# Designing a minibinder against Csm2

The target was the bacterial CRISPR system Cms protein Csm2.

Target sequence: MVNYFYDDEDKQKIKVTLLEGKAKTWAKSFLDKTNTGKEKPLSSTQLRKFHFEVKNLEEGLKNKLKPDVEFARVRPLLKMIKSKAAYSCRTPGKDRKIPESFKKYIDEMIDNVHDYSDFKAFALCFEAVVGYFYGEGGK

Starting binder sequence: DEAADAFFAGWDSGDPSEDEELFARALFHFIGSDDTADAIGFLEDLIREPELSPAQRRIARRILRRLRRQ

Predicted complex (target, then binder):
């Protein structure tokens, strides 16, 4: 046991809970209305902006002979995604563009991406979260 | 994408690399829904990111200067 995304040290077995139960829990947290009057739930527009950026990075890395070397080139872009989430969450109250739960998700996931294998797992986890977001009534 | 195309039309240093173009298009996508003040603040924070390459930092600075002139 040693990493966030995998059950094994060889990074062959993605933690299934990240694709199922935890993905659903995260998606529900983005739509949580218990803080009514403090912030609005995540919009599909904002979700799609962040998801498309991750997919663009993924496309740039597939089919590379040395993906770990190429992954080093995308690390600043992953930092850009965190910076955008932090900035989108800076305004207090109902003018906030994304809820703190989504910023927390982005921070937690990206902070645990250390190599290309982790990035692949993150992309799959994010895709699962997107699916649950729409399944939980996100719009 | 129109903003990125216009930006590179004024690019004086020759053709941008694939990585430079990807980075600039991602930036314009992220700031495209923001007002100018929000975009400026984001870029000011991004420029301080220590893992940005010199080329990426130059792109961010140039976009920032363009926005400040508006």
């Amino acid at each position: 046991m040693v990493n966030y995304f995998y059950d094994d040290e060889d990074k062959q077995k993605i933690k299934v809970t990240l694709l199922e139960g935890k993905a659903k829990t995260w998606a529900k947290s983005f739509l949580d209305k218990t803080n009514t009057g403090k912030e609005k739930p995540l919009s599909s527009t904002q979700l799609r902006k962040f998801h498309f950026e991750v997919k663009n990075l993924e496309e740039g890395l597939k089919n590379k002979l040395k993906p770990d070397v190429e992954f080093a080139r995308v690390r600043p872009l992953l930092k850009m995604i965190k910076s955008k989430a932090a900035y989108s969450c800076r305004t207090p109250g109902k003018d906030r563009k994304i809820p703190e739960s989504f910023k927390k998700y982005i921070d937690e996931m990206i902070d645990n991406v250390h190599d290309y294998s982790d990035f692949k797992a993150f992309a799959l986890c994010f895709e699962a979260v997107v699916g649950y977001f729409y399944g939980e009534g996100g719009k | 994408d129109e903003a990125a195309d216009a930006f590179f039309a004024g690019w004086d240093s020759g053709d941008p690399s694939e990585d430079e173009e990807l980075f600039a298009r991602a930036l314009f996508h992220f700031i495209g829904s923001d007002d100018t003040a929000d975009a400026i603040g984001f870029l000011e924070d991004l420029i301080r990111e220590p893992e940005l390459s010199p080329a990426q930092r130059r792109i961010a600075r140039r976009i920032l200067r363009r926005l400040r002139r508006q």

All structures and binding effects described here were predicted by computation, and none was measured.

## Trial 1

The binder mutations A26->R/E49->Y/E51->L weakened predicted binding. They put a long cation on helix 2 and removed negative charge from a loop. Neither this variant nor the starting design docked convincingly, so no contact could explain the loss, and the start remained the running best.

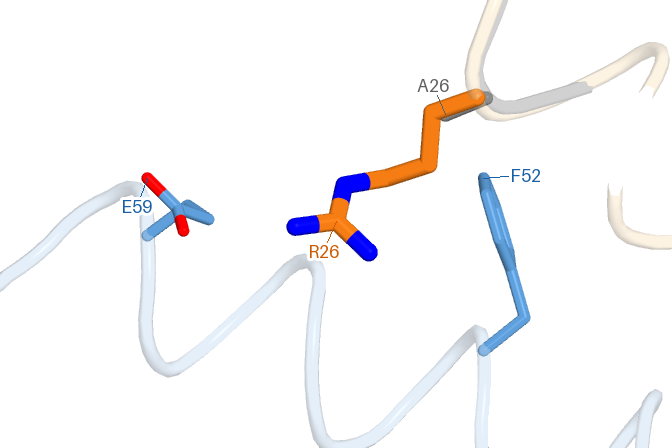
A26->R near target F52 and E59, with the old binder laid onto the new pose, the old side chain gray, the new one orange and target residues blue. Only one of the repeated predictions is pictured each time, with dashes for its possible hydrogen bonds; the text follows the consensus of the predictions, so the two can differ.

## Trial 2

With E51->D/L52->I, predicted binding was essentially unchanged. These conservative loop mutations preserved an acid and a hydrophobic side chain. The binder's placement stayed uncertain, and they were not kept.

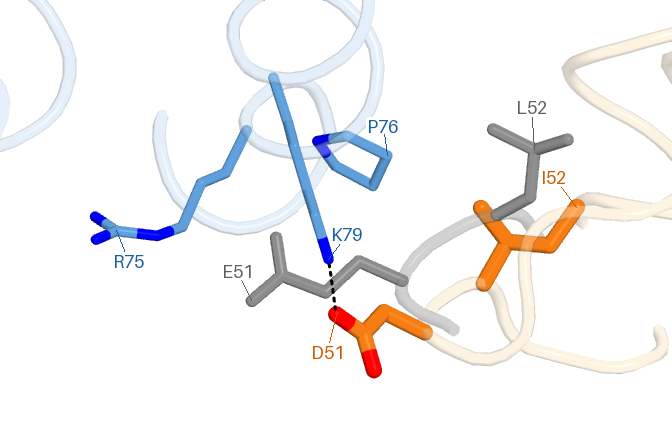
E51->D/L52->I near target R75, P76 and K79.

## Trial 3

I31->R/L52->V was expected to hurt and was discarded. It replaced a hydrophobic residue on helix 2 with a charged one and shortened a loop side chain, but there was no reliable complex from which to read a cause.

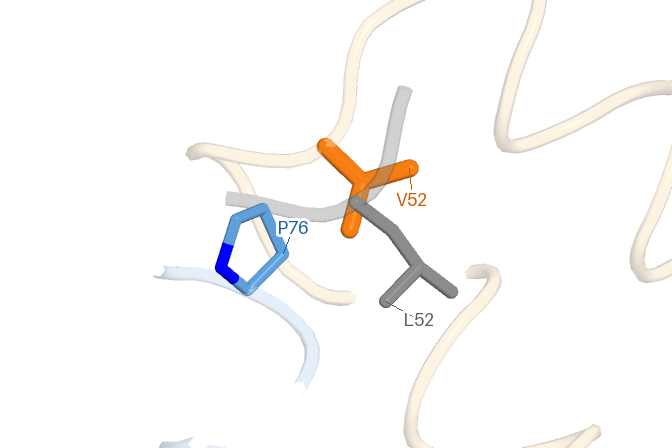
L52->V near target P76.

## Trial 4

Predicted binding was weaker with F23->V/L27->F/F42->E, which was rejected. The mutations redistributed hydrophobic bulk on helix 2 and traded an aromatic ring on helix 3 for a carboxylate. Losing nonpolar surface may have mattered, although the docking remained too uncertain to say.

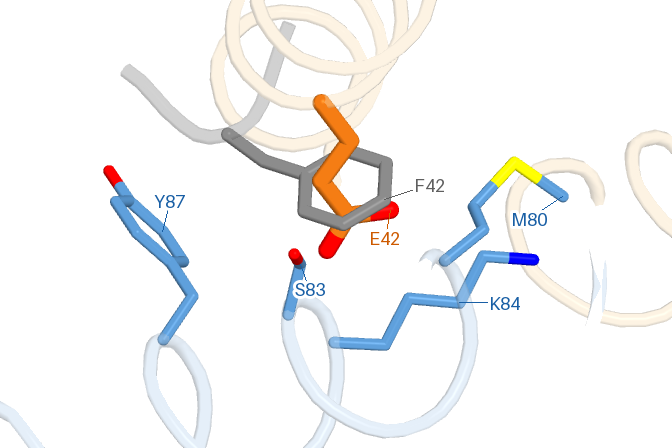
F42->E near target M80, S83, K84 and Y87.

## Trial 5

H29->R/L46->K made no clear difference to predicted binding. Adding positive charge to helices 2 and 3 produced no settled binding mode, and the running best stood.

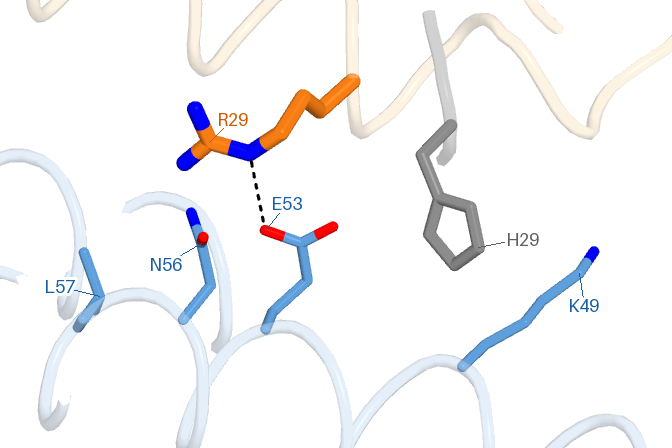
H29->R near target K49, E53, N56 and L57.

## Trial 6

F30->D/A39->I gave weaker predicted binding and was dropped. An acid replaced a ring on helix 2, while helix 3 gained a branched side chain. Again, no dependable contacts were available to explain the result.

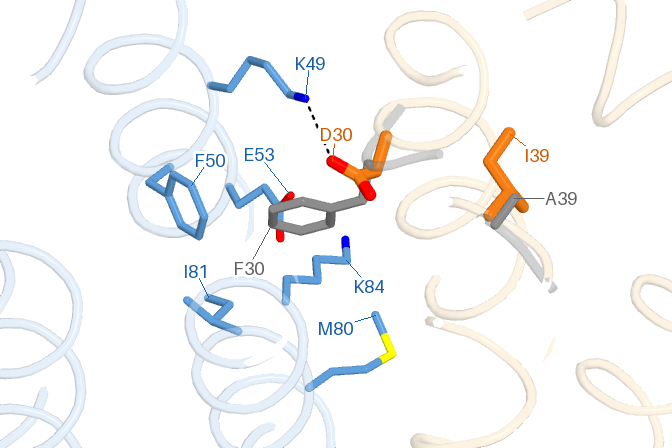
F30->D/A39->I with target K49, F50, E53, M80, I81 and K84.

## Trial 7

F30->L/G32->A was expected to help and became the running best. The binder now had a credible pose. Its L30, on helix 2, lay against target E53, M80 and K84 and hydrogen-bonded through the backbone to target K49. Leucine may have fitted there more easily than a rigid ring. Binder A32 made no persistent contact but could have restricted its loop, so neither mutation could take sole credit.

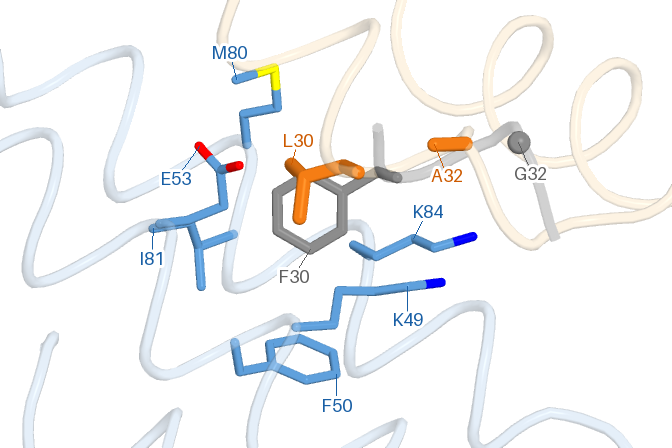
F30->L/G32->A with target K49, F50, E53, M80, I81 and K84.

## Trial 8

F42->Y/L46->E weakened predicted binding. On helix 3, binder F42 had rested against target S83, K84 and Y87, and binder L46 against target M80. With the mutations, the pose became uncertain again. Burying a hydroxyl or a charge on this nonpolar face was probably costly, and the pair was rejected.

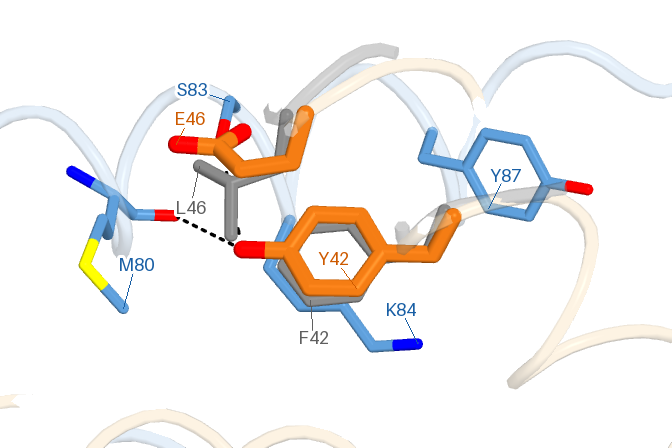
F42->Y/L46->E near target M80, S83, K84 and Y87.

## Trial 9

Predicted binding was stronger with A26->S/S33->G, and both were carried forward. On helix 2, binder A26 had only grazed target E53 and M80, whereas serine hydrogen-bonded to E53 and touched target L77. A small donor plausibly suited that carboxylate.

In the loop, G33 gave up the serine's hydrogen bond to target K49, but the backbone of binder A32 picked one up. Binder L30 also reached target I81 and binder D45 met target Y87, while binder D19 lost its packing against target R73. The gain could have come from either mutation.

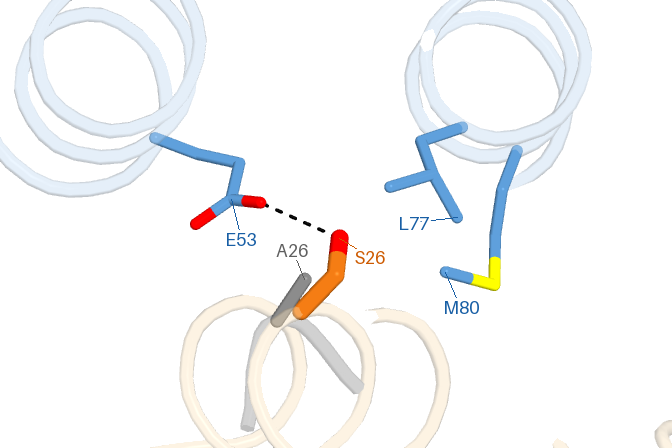
A26->S with target E53, L77 and M80.

## Trial 10

H29->R/L30->F made predicted binding much weaker and was discarded. On helix 2, the histidine's packing against target F52 and E53 and its hydrogen bond to E53 gave way to an arginine salt bridge with E53. Binder F30 kept the leucine's contacts and added target F50.

Farther away, however, binder E18, D45 and E49 lost their contacts with target K64, Y87 and S83, respectively. The larger side chains may have shifted the whole binder, trading local gains for losses around the rim.

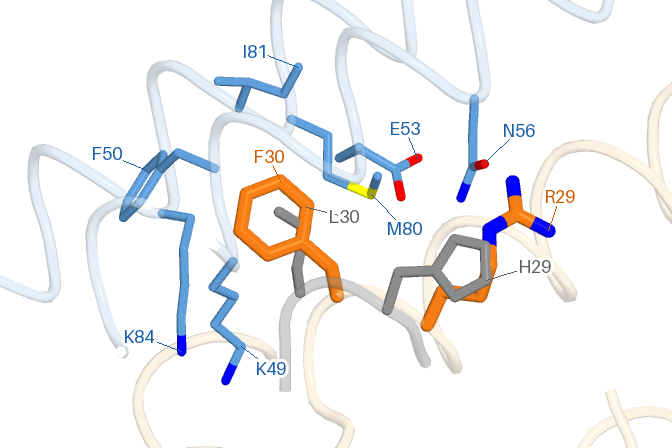
H29->R/L30->F with target K49, F50, E53, N56, M80, I81 and K84.

## Trial 11

D38->F/E49->N left predicted binding about level and was not adopted. On helix 3, the aspartate's salt bridges to target R90 and K97 were exchanged for aromatic packing against target Y87, S88 and K97. In the loop, N49 merely brushed target S83, to which the glutamate had hydrogen-bonded, while binder L30 gained a backbone hydrogen bond to target K84. Gains and losses may have cancelled.

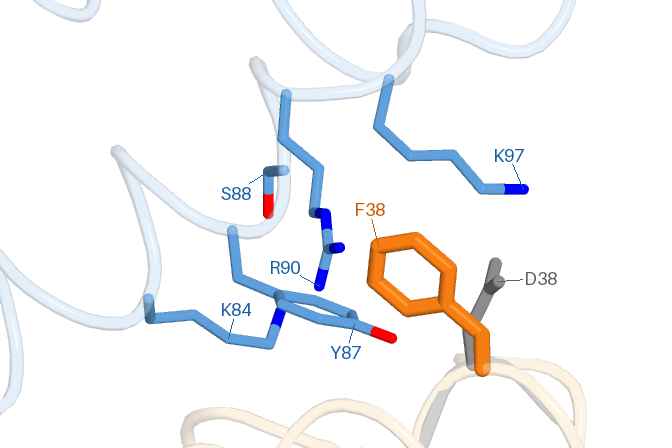
D38->F with target K84, Y87, S88, R90 and K97.

## Trial 12

The loop mutations D34->G/E49->L were expected to hurt badly and were rejected. Binder D34 had formed salt bridges with target K49 and K84, whereas glycine scarcely reached K49. Binder L49 leaned on target K79 but could not hydrogen-bond to target S83.

Binder E51 also lost its salt bridge to target K79 and binder D45 its contact with target Y87, although binder D19 regained target R73. Stripping acids from beside these lysines was the likely problem. The tolerance of asparagine at binder position 49 in trial 11 pointed toward D34, without isolating it.

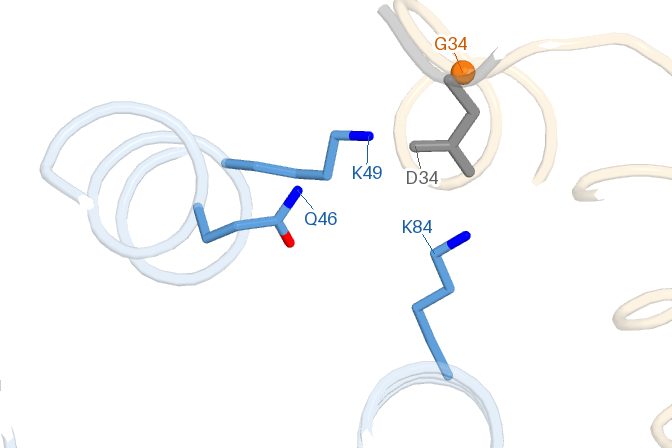
D34->G with target Q46, K49 and K84.

## Trial 13

L52->F/I59->V strengthened predicted binding, giving a new running best. The loop leucine had made no lasting contact, but binder F52 settled against target P76, K79 and M80, whose nonpolar surfaces plausibly suited a broad ring. Binder E49 gained a salt bridge to target K79, and binder S26 met target M80, while binder L22 and S26 left target L77. Position 59, on helix 4, had no regular target contact before or after. The ring was the likelier contributor, though it was not tested alone.

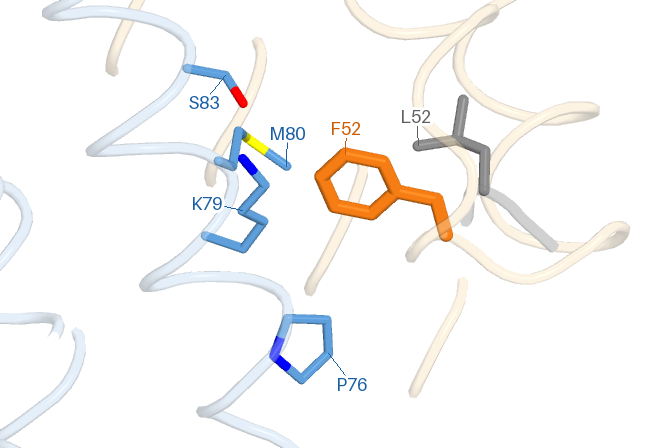
L52->F with target P76, K79, M80 and S83.

## Trial 14

Predicted binding held steady with H29->S/I31->T, both on helix 2. Binder S29 retained the hydrogen bond to target E53 without the histidine's packing, suggesting that the packing was dispensable. Binder T31, near target K49 and K84, was as peripheral as the isoleucine had been. The running best was unchanged.

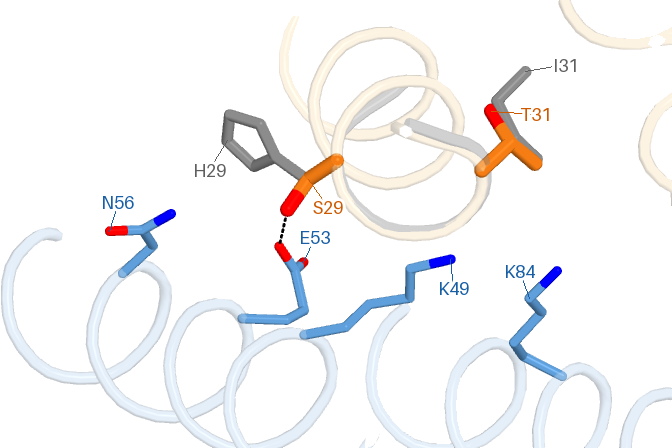
H29->S/I31->T with target K49, E53, N56 and K84.

## Trial 15

E49->D/Q56->D had no clear effect on predicted binding and was set aside. The shorter loop acid lost the salt bridge to target K79 and the hydrogen bond to target S83, and binder F52 slipped off target P76. Position 56, on helix 4, only skimmed P76 with either residue. The unchanged outcome suggested that the lost contacts were not decisive.

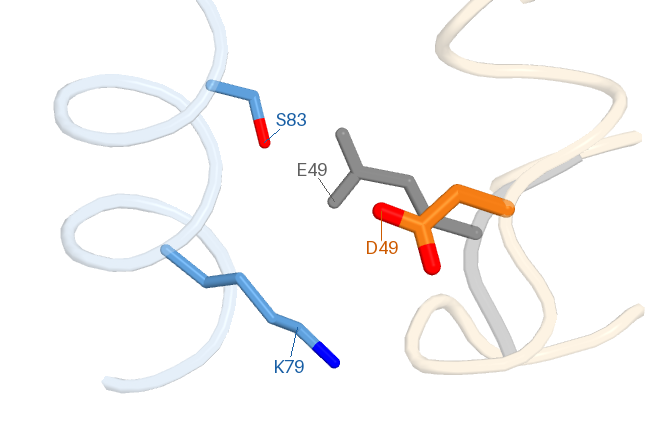
E49->D with target K79 and S83.

## Trial 16

H29->S/I31->T/I63->Y was expected to help and was kept. Binder S29 and T31 made the same contacts as in trial 14, so the comparison pointed to I63->Y, at least in their company. Yet position 63, on helix 4, made no sustained target contact with either side chain. Binder L30 gained a backbone hydrogen bond to target K84, but that had also appeared without net benefit in trial 11. An indirect effect on the binder's fold was possible, though the contacts did not establish it.

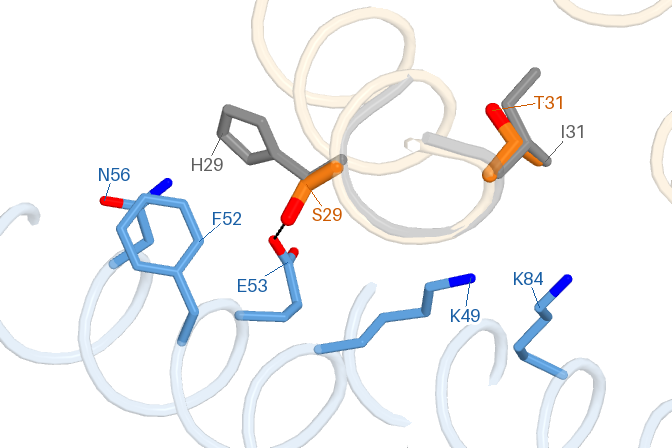
H29->S/I31->T with target K49, F52, E53, N56 and K84.

## The final design and the target's preferences

The overall best design came from trial 16 and carried A26->S/H29->S/F30->L/I31->T/G32->A/S33->G/L52->F/I59->V/I63->Y. Its predicted binding was far stronger than the start's, with a confidently modelled interface.

Final binder sequence: DEAADAFFAGWDSGDPSEDEELFARSLFSLTAGDDTADAIGFLEDLIREPEFSPAQRRVARRYLRRLRRQ

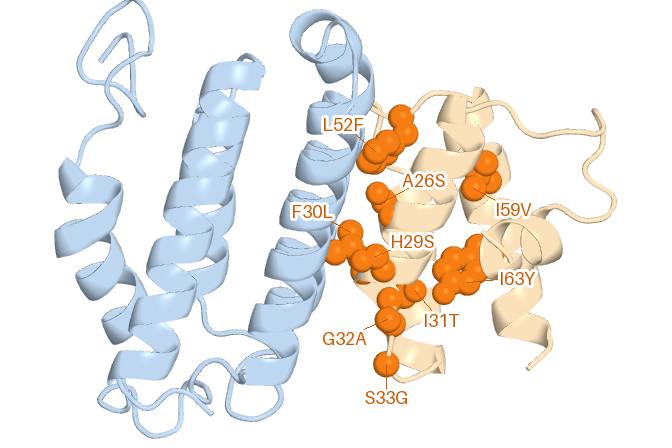
The whole final complex, with the target pale blue, the binder pale orange and side chains that differ from the start as orange spheres.

The predictions favored a hydrophobic center around target M80, covered by binder F23, L27, L30 and F52, with binder F42 against target S83, K84 and Y87. The better designs had leucine at binder position 30, phenylalanine at 52, and hydrogen-bond donors at 26 and 29 facing target E53, for which serine sufficed.

Around that center, they favored acids opposite the target's basic rim: binder E18 and D19 at target R73, with E18 also reaching target K64, and binder D34 at target K49 and K84. The pairings of binder D38 with target R90 and K97, and of binder E49 with target K79, appeared more replaceable.

On the evidence of combined mutations, the predictions argued against enlarging binder positions 29 and 30 together, making 42 and 46 more polar, or replacing the acids at 34 and 49 with glycine and leucine.